Mutational analysis of a minibinder against RecX

The target was the regulatory protein RecX from an unclassified Pseudactinotalea, a member of a family known for modulating the bacterial recombinase RecA. The site was a mostly helical surface rich in arginine and alanine.

Target sequence: MTARDVPEPIVTELLDRFEQVGLIDDAEYAAMLVRTRYRERGLARPALAQELRRKGITGPPADAALDQIDSGDERAAARDLIARRIRSMGEVEPAKRRQRLYALLARRGYAAAVAVSVVDEALAAEGLNRY

The starting binder had 85 residues, with two helices joined by a long acidic loop.

Starting sequence: SEENEREELERELRRFMRVFREMMEYYEEDRRNAEEGGEEEEEEEDDDDDNDDDDDRANDEEYLEAFLESLFAEIQELRRRLRRQ

Modelled complex:
């Protein structure tokens, strides 16, 4: 058997081994995790911080990894998520539309102030239909 | 003016209270559906929401509760600012 045909769990095992022998320290691991989860799932800082805590990474290494996420980029990511969901949402009662859009951002760890601002902005733009 | 600031704070307070009520209803429906063994969110998710986020269903409830707490904190802060007016 060769490593070239090994499933993804073996890749994960190799990364764990690299960390244990010091080839990947906590800061490098945290940075990779944050970029991956942010890029793949659009998670906000609180959710990313929680994932790092579950991996036992806190303090300066976690802070440095989370600093890769700019606050403006976080709001832009939320806008992208909302825009995509609105396109796929179909006909839904207005109150249910708001609930689902808020829930989408809540599930990704966005704070209420950000979520309310982004969702209301998107729904207002849809209703005005200018430009 | 101070009257305009107060009116803006009152408008924001009503806005956040509306969202809080709506999300409380959402949370209660979500819990009721989970107790019946079904997760019928009726979210026709787009492609980036395919299935990996649903693996954290326990985290889902935690995030919703944290969101409600965040809403409540915003409401309490707005009430404090209005009282100082």
């Amino acid at each position: 058997m060769t490593a070239r045909d090994v499933p993804e769990p073996i890749v994960t095992e190799l990364l764990d081994r690299f960390e244990q022998v010091g080839l990947i320290d906590d800061a490098e691991y945290a940075a990779m995790l944050v970029r991956t989860r942010y890029r793949e799932r659009g998670l906000a800082r609180p959710a990313l911080a929680q994932e790092l805590r579950r991996k036992g990474i806190t303090g300066p290494p976690a802070d440095a990894a989370l600093d890769q996420i700019d606050s403006g980029d976080e709001r832009a990511a939320a806008r992208d998520l909302i825009a995509r969901r609105i396109r796929s949402m179909g006909e839904v009662e207005p109150a249910k539309r708001r609930q689902r859009l808020y829930a989408l951002l809540a599930r990704r760890g966005y704070a209420a102030a950000v979520a309310v601002s982004v969702v209301d902005e998107a729904l207002a733009a849809e209703g005005l239909n200018r430009y | 003016s101070e009257e305009n600031e107060r009116e803006e704070l009152e408008r924001e307070l009503r806005r956040f209270m509306r969202v809080f009520r709506e999300m409380m209803e959402y949370y209660e429906e979500d819990r009721r559906n989970a107790e019946e063994g079904g997760e019928e969110e009726e979210e026709e998710e787009d492609d980036d929401d395919d299935n990996d986020d649903d693996d954290d269903r326990a985290n889902d409830e935690e995030y919703l509760e944290a969101f409600l707490e965040s809403l409540f904190a915003e409401i309490q802060e707005l009430r404090r600012r209005l009282r100082r007016q």

All structures and outcomes were computed, so statements about binding describe the predicted quality of an interface and were never checked by experiment. Each mutant was made from the best design so far, the incumbent, and compared with it. Target residues are marked "RecX" or "target" below, and all others belong to the binder.

1. Glu22Ile, in the first helix, raised predicted affinity. The glutamate had formed a salt bridge with RecX Arg98. Isoleucine gave this up, kept a backbone hydrogen bond with RecX Gln99, and packed against target residues Gln99 and Tyr102 as the binder shifted. Nonpolar contact beside the aromatic ring was apparently worth more than the charge pair. The mutant became the incumbent.

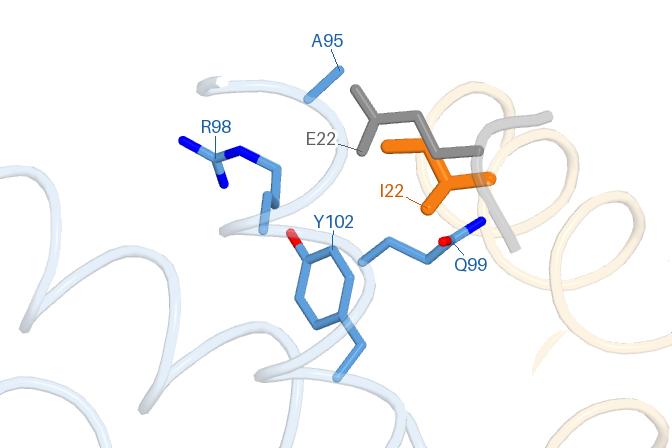
Glu22Ile, with the old side chain in gray, the new one in orange, and RecX Ala95, Arg98, Gln99 and Tyr102 in blue. Throughout, dashed lines are the polar contacts of just the one model drawn; the text follows the consensus of the predictions, so the two can differ.

2. With Val19Leu, predicted affinity fell sharply, and the incumbent stayed. Both side chains reached from the first helix to RecX Tyr102 and Val116, but with leucine the binder moved and Ser70 lost its hydrogen bond to the backbone of RecX Ala112. The longer side chain probably did not fit the space that valine occupied.

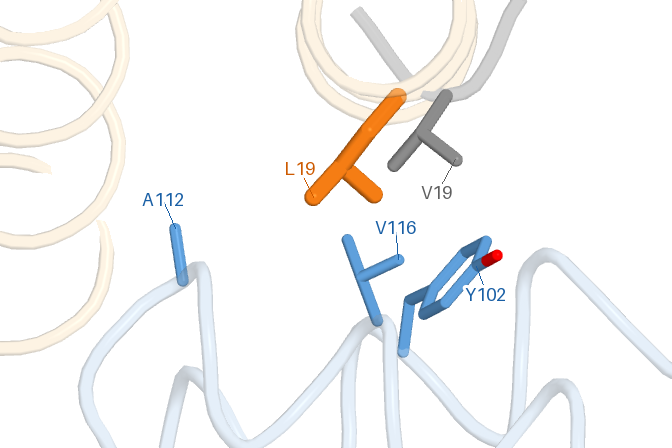
Val19Leu beside RecX Tyr102, Ala112 and Val116.

3. Ile22Gln, Asp53Ser and Asp60Pro together gave a much poorer predicted binder and were discarded. Glutamine lost the packing against RecX Gln99 and Tyr102, proline removed a salt bridge from the loop to RecX Arg107, and the binder shifted. Loop position 53 had no stable contact in either form. Either loss could have mattered, as could the backbone restriction imposed by proline.

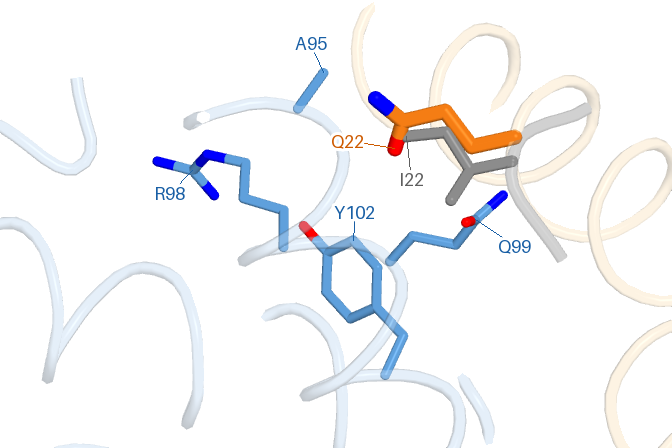
Ile22Gln with RecX Ala95, Arg98, Gln99 and Tyr102.

4. Arg15Glu, Val19Ile and Asp30Gln, all in the first helix, were expected to reduce affinity greatly and were not kept. In the incumbent, Arg15 paired with RecX Asp120, Asp30 paired with RecX Arg107, and Val19 lay against RecX Tyr102 and Val116. The mutant could not be placed reliably on the target. Repulsion between Glu15 and RecX Asp120 was one plausible but unisolated cause.

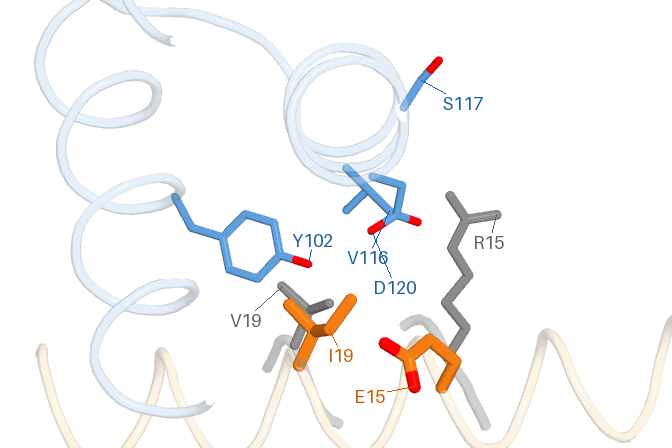
Val19Ile and Arg15Glu near RecX Tyr102, Val116, Ser117 and Asp120.

5. The modelled interaction got weaker with Asp60Trp, Leu64Met and Leu71Val, leaving the incumbent in place. Tryptophan rested against RecX Arg107 but could not replace the salt bridge. In the second helix, position 64 stayed marginal and position 71 still met RecX Ala112. The binder also shifted, losing polar links to RecX Arg41, Lys96 and Arg107 from other positions, which may have added to the cost.

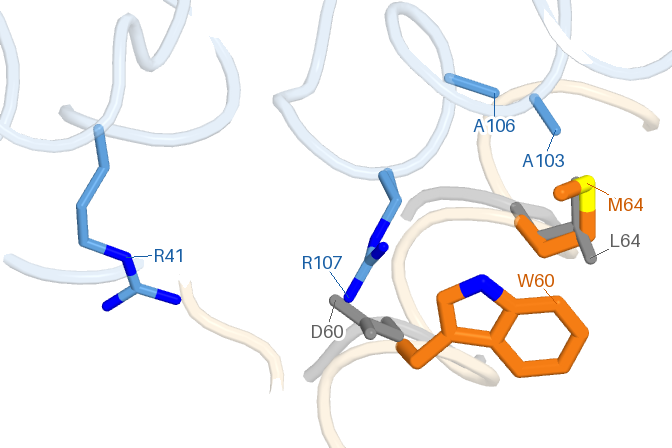
Asp60Trp and Leu64Met with RecX Arg41, Ala103, Ala106 and Arg107.

6. Phe16Ala, Asp52Pro and Glu62Gln were predicted to destabilize the complex and were dropped. Alanine lost the contact that the first-helix phenylalanine had made with RecX Ala113 and Val116. In the second helix, Gln62 kept neither the hydrogen bond to RecX Gln50 nor the salt bridge to RecX Arg54, while the loop proline only grazed RecX Arg41. Lost hydrophobic burial was a likely contributor, though it was not tested alone.

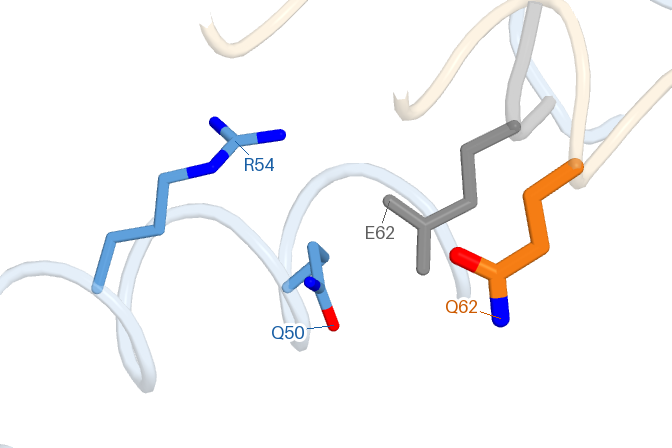
Glu62Gln beside RecX Gln50 and Arg54.

7. Combining Arg15Ala, Arg57Gln and Asn59Ser lowered predicted affinity, so the incumbent stood. Truncating Arg15 removed its packing against RecX Val116 and its salt bridge with RecX Asp120. In the loop, serine lost the hydrogen bonds from Asn59 to RecX Glu51 and Arg54, and Gln57 merely brushed RecX Arg107. The losses at positions 15 and 59 were both reasonable explanations.

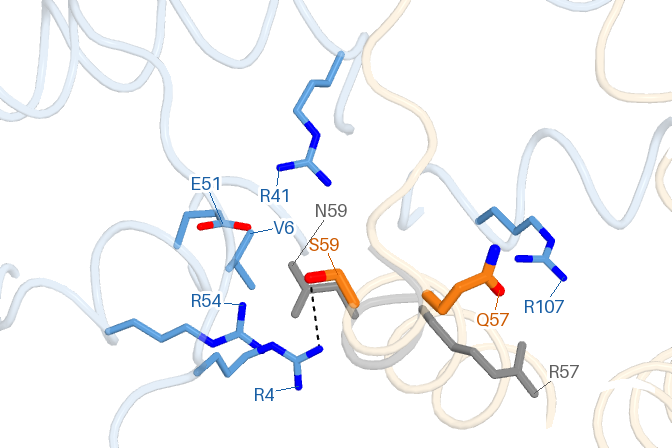
Asn59Ser and Arg57Gln with RecX Arg41, Glu51, Arg54 and Arg107.

8. Val19Glu with Glu74Ala made a far poorer predicted binder, which was rejected. No dependable binding arrangement emerged. Glu74, in the second helix, had only skimmed RecX Ala113, whereas Val19 had been seated against RecX Tyr102 and Val116. The cost of putting a carboxylate into that nonpolar spot seemed the likelier cause.

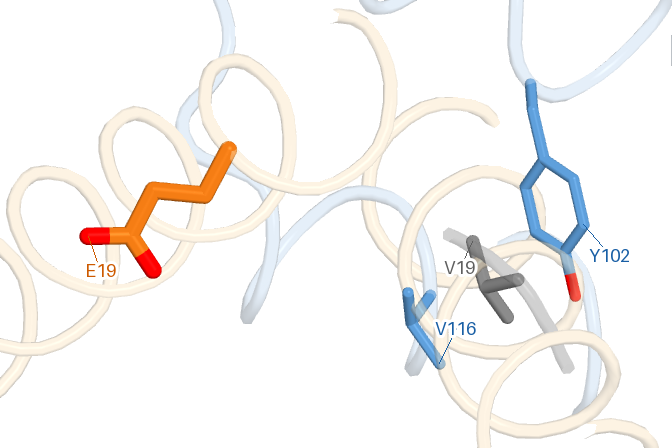
Val19Glu, overlaid on the earlier design's pose, with RecX Tyr102 and Val116.

9. Asp55Glu, Arg57Gln and Tyr63Met were expected to enhance affinity. Tyr63, in the second helix, had contacted RecX Ala47 and Arg107 and hydrogen-bonded to RecX Glu51. Methionine lost that bond but extended the packing to RecX Pro46 and Gln50. Glu62 gained a salt bridge with RecX Arg53, while Glu29 lost one with RecX Lys96. Neither loop position held a lasting contact, which suggested, without proving, that the flexible methionine was responsible. All three mutations were carried forward.

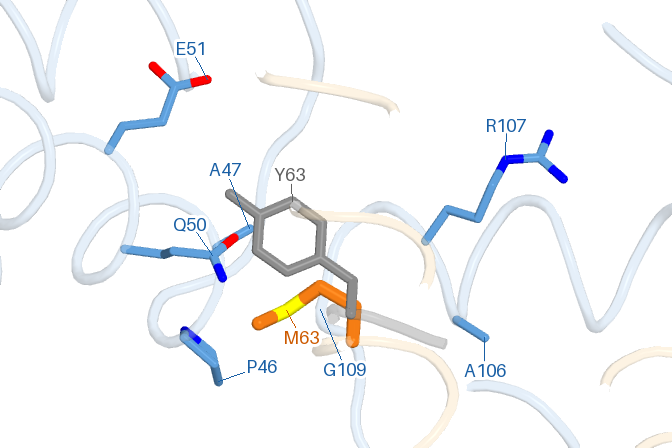
Tyr63Met among RecX Pro46, Ala47, Gln50, Glu51 and Arg107.

10. Arg15Trp, Ile22Val and Phe67Leu made the modelled interaction much weaker and were set aside. The mutant's position on the target was too uncertain to assign contacts. Tryptophan could not form the salt bridge to RecX Asp120, and valine offered less reach toward RecX Tyr102. Leucine replaced a second-helix ring that had covered RecX Ala106, Ala111, Ala112 and Ala115. Any of these changes could have contributed.

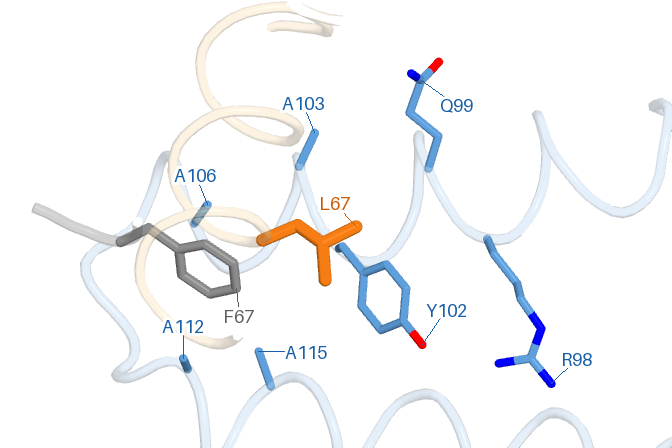
Phe67Leu, overlaid on the earlier design's pose, with RecX Tyr102, Ala106, Ala112 and Ala115.

11. Tyr26Val and Leu71Thr were predicted to stabilize the complex, and the mutant became the incumbent. Val26, in the first helix, still met RecX Gln99 but gave up the tyrosine's contact with RecX Ala103 and its hydrogen bond to RecX Arg107. Thr71 hardly reached RecX Ala112, against which leucine had packed. These local losses did not explain the gain. Elsewhere, Phe16 newly contacted RecX Ala112 and Ser70 contacted RecX Ala111, so the smaller side chains may have let the helices settle better.

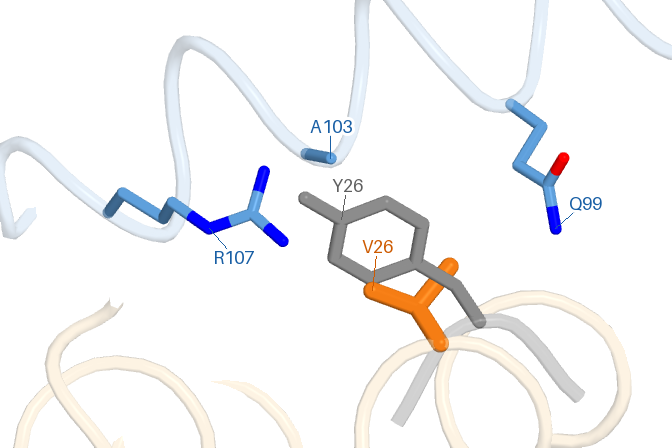
Tyr26Val with RecX Gln99, Ala103 and Arg107.

12. Asp60Asn, Ser70Asp and Gln85Leu left predicted affinity about the same and were not adopted. Asp60 no longer had a stable contact in this incumbent, and asparagine added packing against RecX Arg107. Asp70 preserved the serine's hydrogen bond to the backbone of RecX Ala112, and the terminal residue stayed free of the target. Little of importance appeared to have changed.

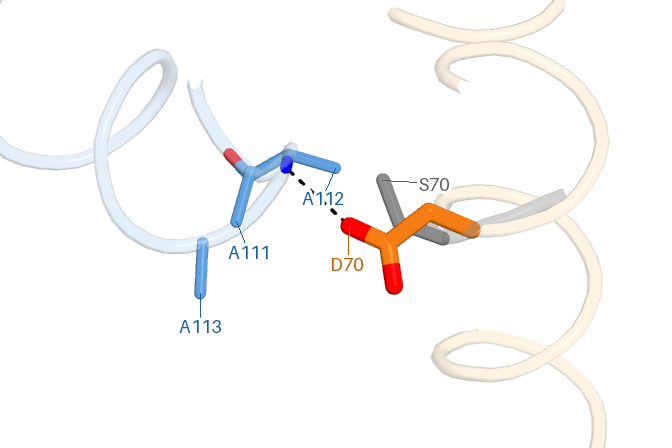
Ser70Asp beside RecX Ala111, Ala112 and Ala113.

13. Glu62Lys and Arg79Gln gave a comparable predicted binder, and the incumbent remained. Lysine lost the hydrogen bond to RecX Gln50 and the salt bridge to RecX Arg53, while position 79, further along the second helix, made no regular contact. Tolerance of a charge reversal suggested that the polar contacts of Glu62 contributed little overall.

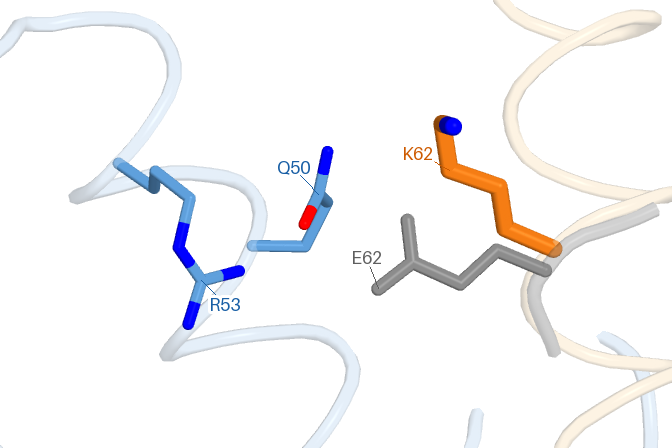
Glu62Lys with RecX Gln50 and Arg53.

14. Glu43Asp had no appreciable effect on the modelled interaction and was not retained. Neither residue engaged the target consistently, so shortening this loop side chain while keeping its charge presumably disturbed nothing.

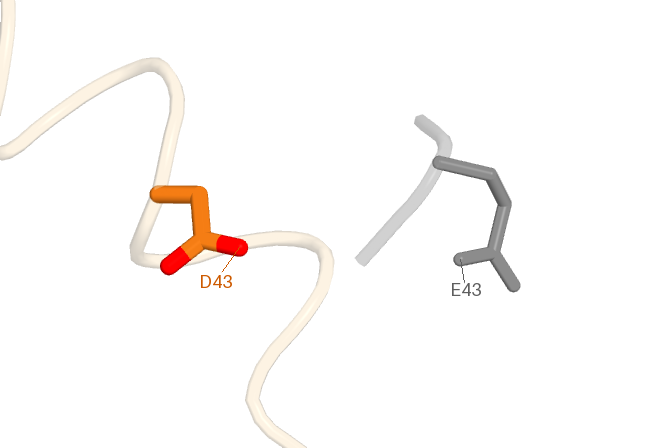
Glu43Asp, with the old binder overlaid on the new pose and no target residue close enough to draw.

15. Predicted affinity fell with Met63Glu, and methionine was kept. Glutamate formed a salt bridge with RecX Arg53 and still touched RecX Arg107, but it left RecX Pro46 and Ala47. The binder shifted, and Asp56 lost its pairing with RecX Arg41. As at position 22, a charge pair appeared to be a poor exchange for nonpolar packing.

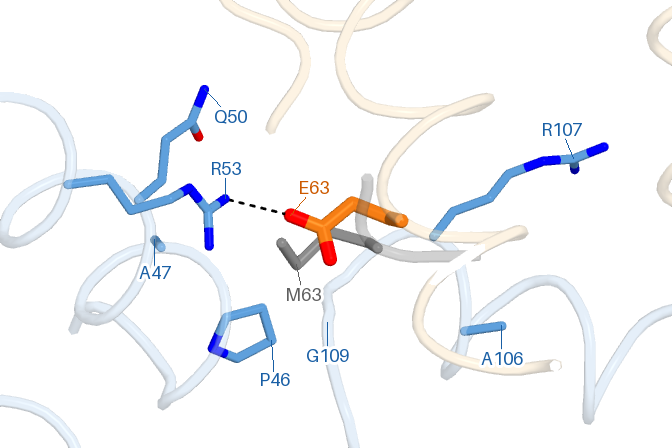
Met63Glu among RecX Pro46, Ala47, Arg53 and Arg107.

16. Glu44Leu, Asp50Glu and Asp54Val, all in the loop, were predicted to leave the stability of the complex essentially unchanged. Leucine removed a salt bridge with RecX Arg100, and the other two positions had no persistent contact before or after. That bridge was probably worth little, as is common for ion pairs exposed to water. The incumbent stayed.

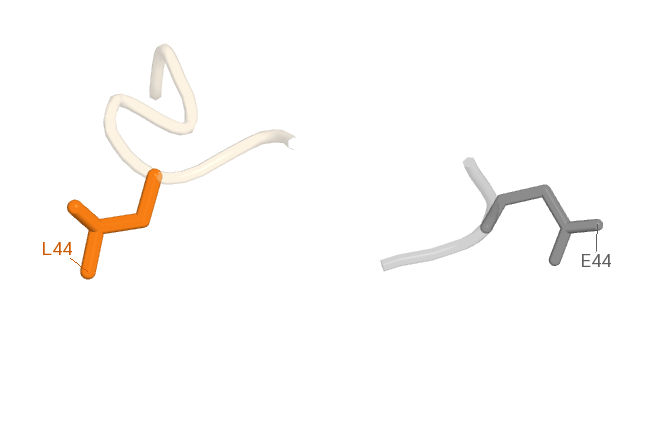
Glu44Leu, with the old binder overlaid on the new pose and no target residue near enough to show.

17. Ser70Asp alone was expected neither to enhance nor to reduce affinity, and serine was retained. Aspartate again kept the hydrogen bond to the backbone of RecX Ala112, while its packing moved from RecX Ala111 to Ala112. Both small side chains can accept a hydrogen bond from a backbone amide, which may explain their equivalence.

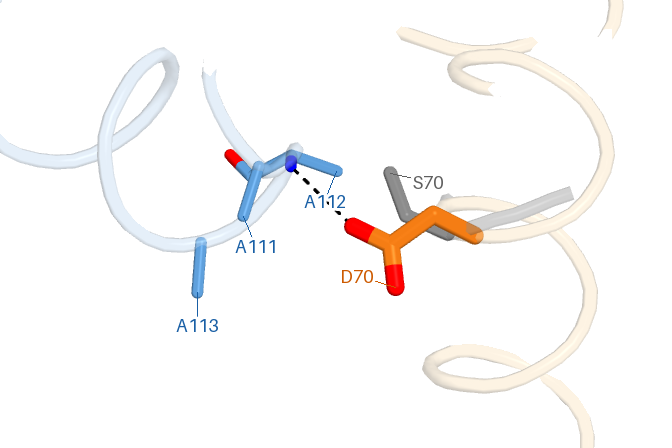
Ser70Asp with RecX Ala111, Ala112 and Ala113.

18. Ile22Asn with Glu62Asp weakened the modelled interaction and was discarded. Asparagine made a backbone hydrogen bond with RecX Gln99 but lost the packing against target residues Gln99 and Tyr102. Asp62 still bonded to RecX Gln50 but no longer paired with RecX Arg53. Because mutant 13 had lost that bridge without penalty, position 22 was the more probable source of the decline.

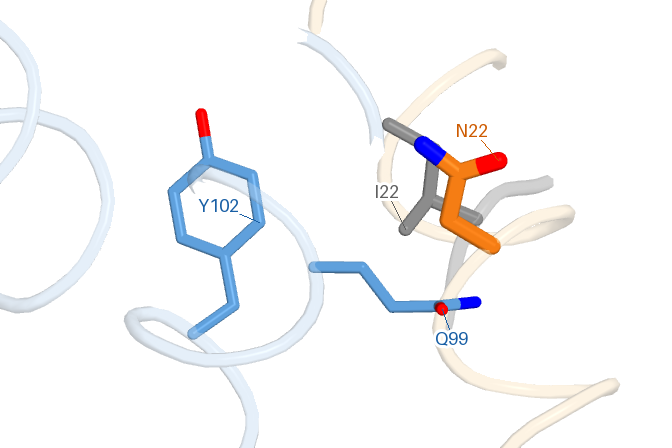
Ile22Asn beside RecX Gln99 and Tyr102.

19. With Met63Leu, predicted affinity held level and the incumbent was unchanged. Leucine reproduced the packing against RecX Pro46, Ala47 and Arg107 and also reached RecX Gln50. Together with the glutamate result, this suggested that the position needed an aliphatic side chain of about this size, with no special role for sulfur.

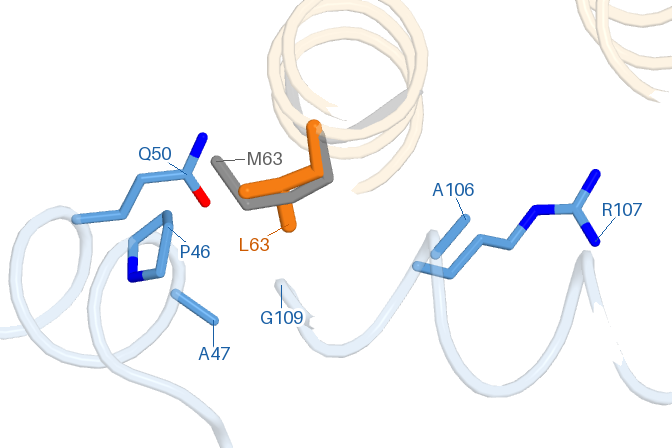
Met63Leu among RecX Pro46, Ala47, Gln50 and Arg107.

The best design overall was mutant 11, which carried Glu22Ile, Tyr26Val, Asp55Glu, Arg57Gln, Tyr63Met and Leu71Thr. It was a far better predicted binder than the starting design, and its interface was modelled with confidence.

Final sequence: SEENEREELERELRRFMRVFRIMMEVYEEDRRNAEEGGEEEEEEEDDDDDNDDDEDQANDEEMLEAFLESTFAEIQELRRRLRRQ

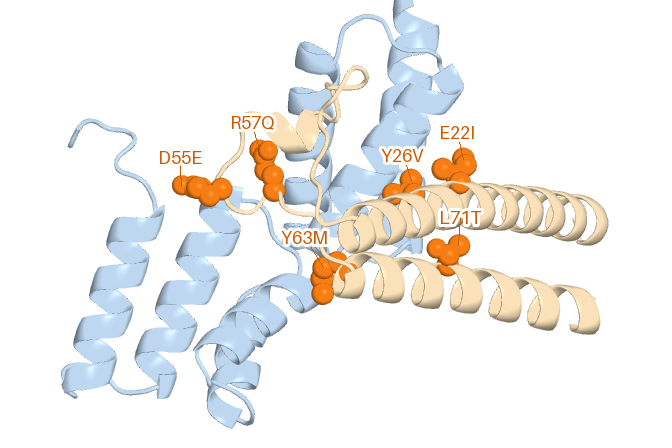
The final complex, with RecX in pale blue, the binder in pale orange, and side chains that differ from the start as orange spheres.

The predictions favored a binder that laid closely fitted nonpolar side chains from both helices against RecX, despite the many arginines at the site. Single mutations gave the clearest evidence: valine at position 19 against RecX Tyr102 and Val116, isoleucine at 22 against RecX Gln99 and Tyr102, and methionine or leucine at 63 against RecX Pro46, Ala47 and Arg107. Combined mutations suggested, less firmly, keeping Phe16 and Phe67 over the alanine-rich patch around RecX Ala112 and keeping Arg15 opposite RecX Asp120. The smaller Val26 and Thr71 were favored as a pair, and either serine or aspartate served at position 70 to bond to the target backbone.

The changes to avoid, according to the predictions, were extra bulk and probably charge at position 19, polar residues at 22, and glutamate at 63. Salt bridges from Glu44 and Glu62 appeared dispensable, and at positions 22 and 63 a salt bridge was predicted to be worth less than well-fitted hydrophobic packing.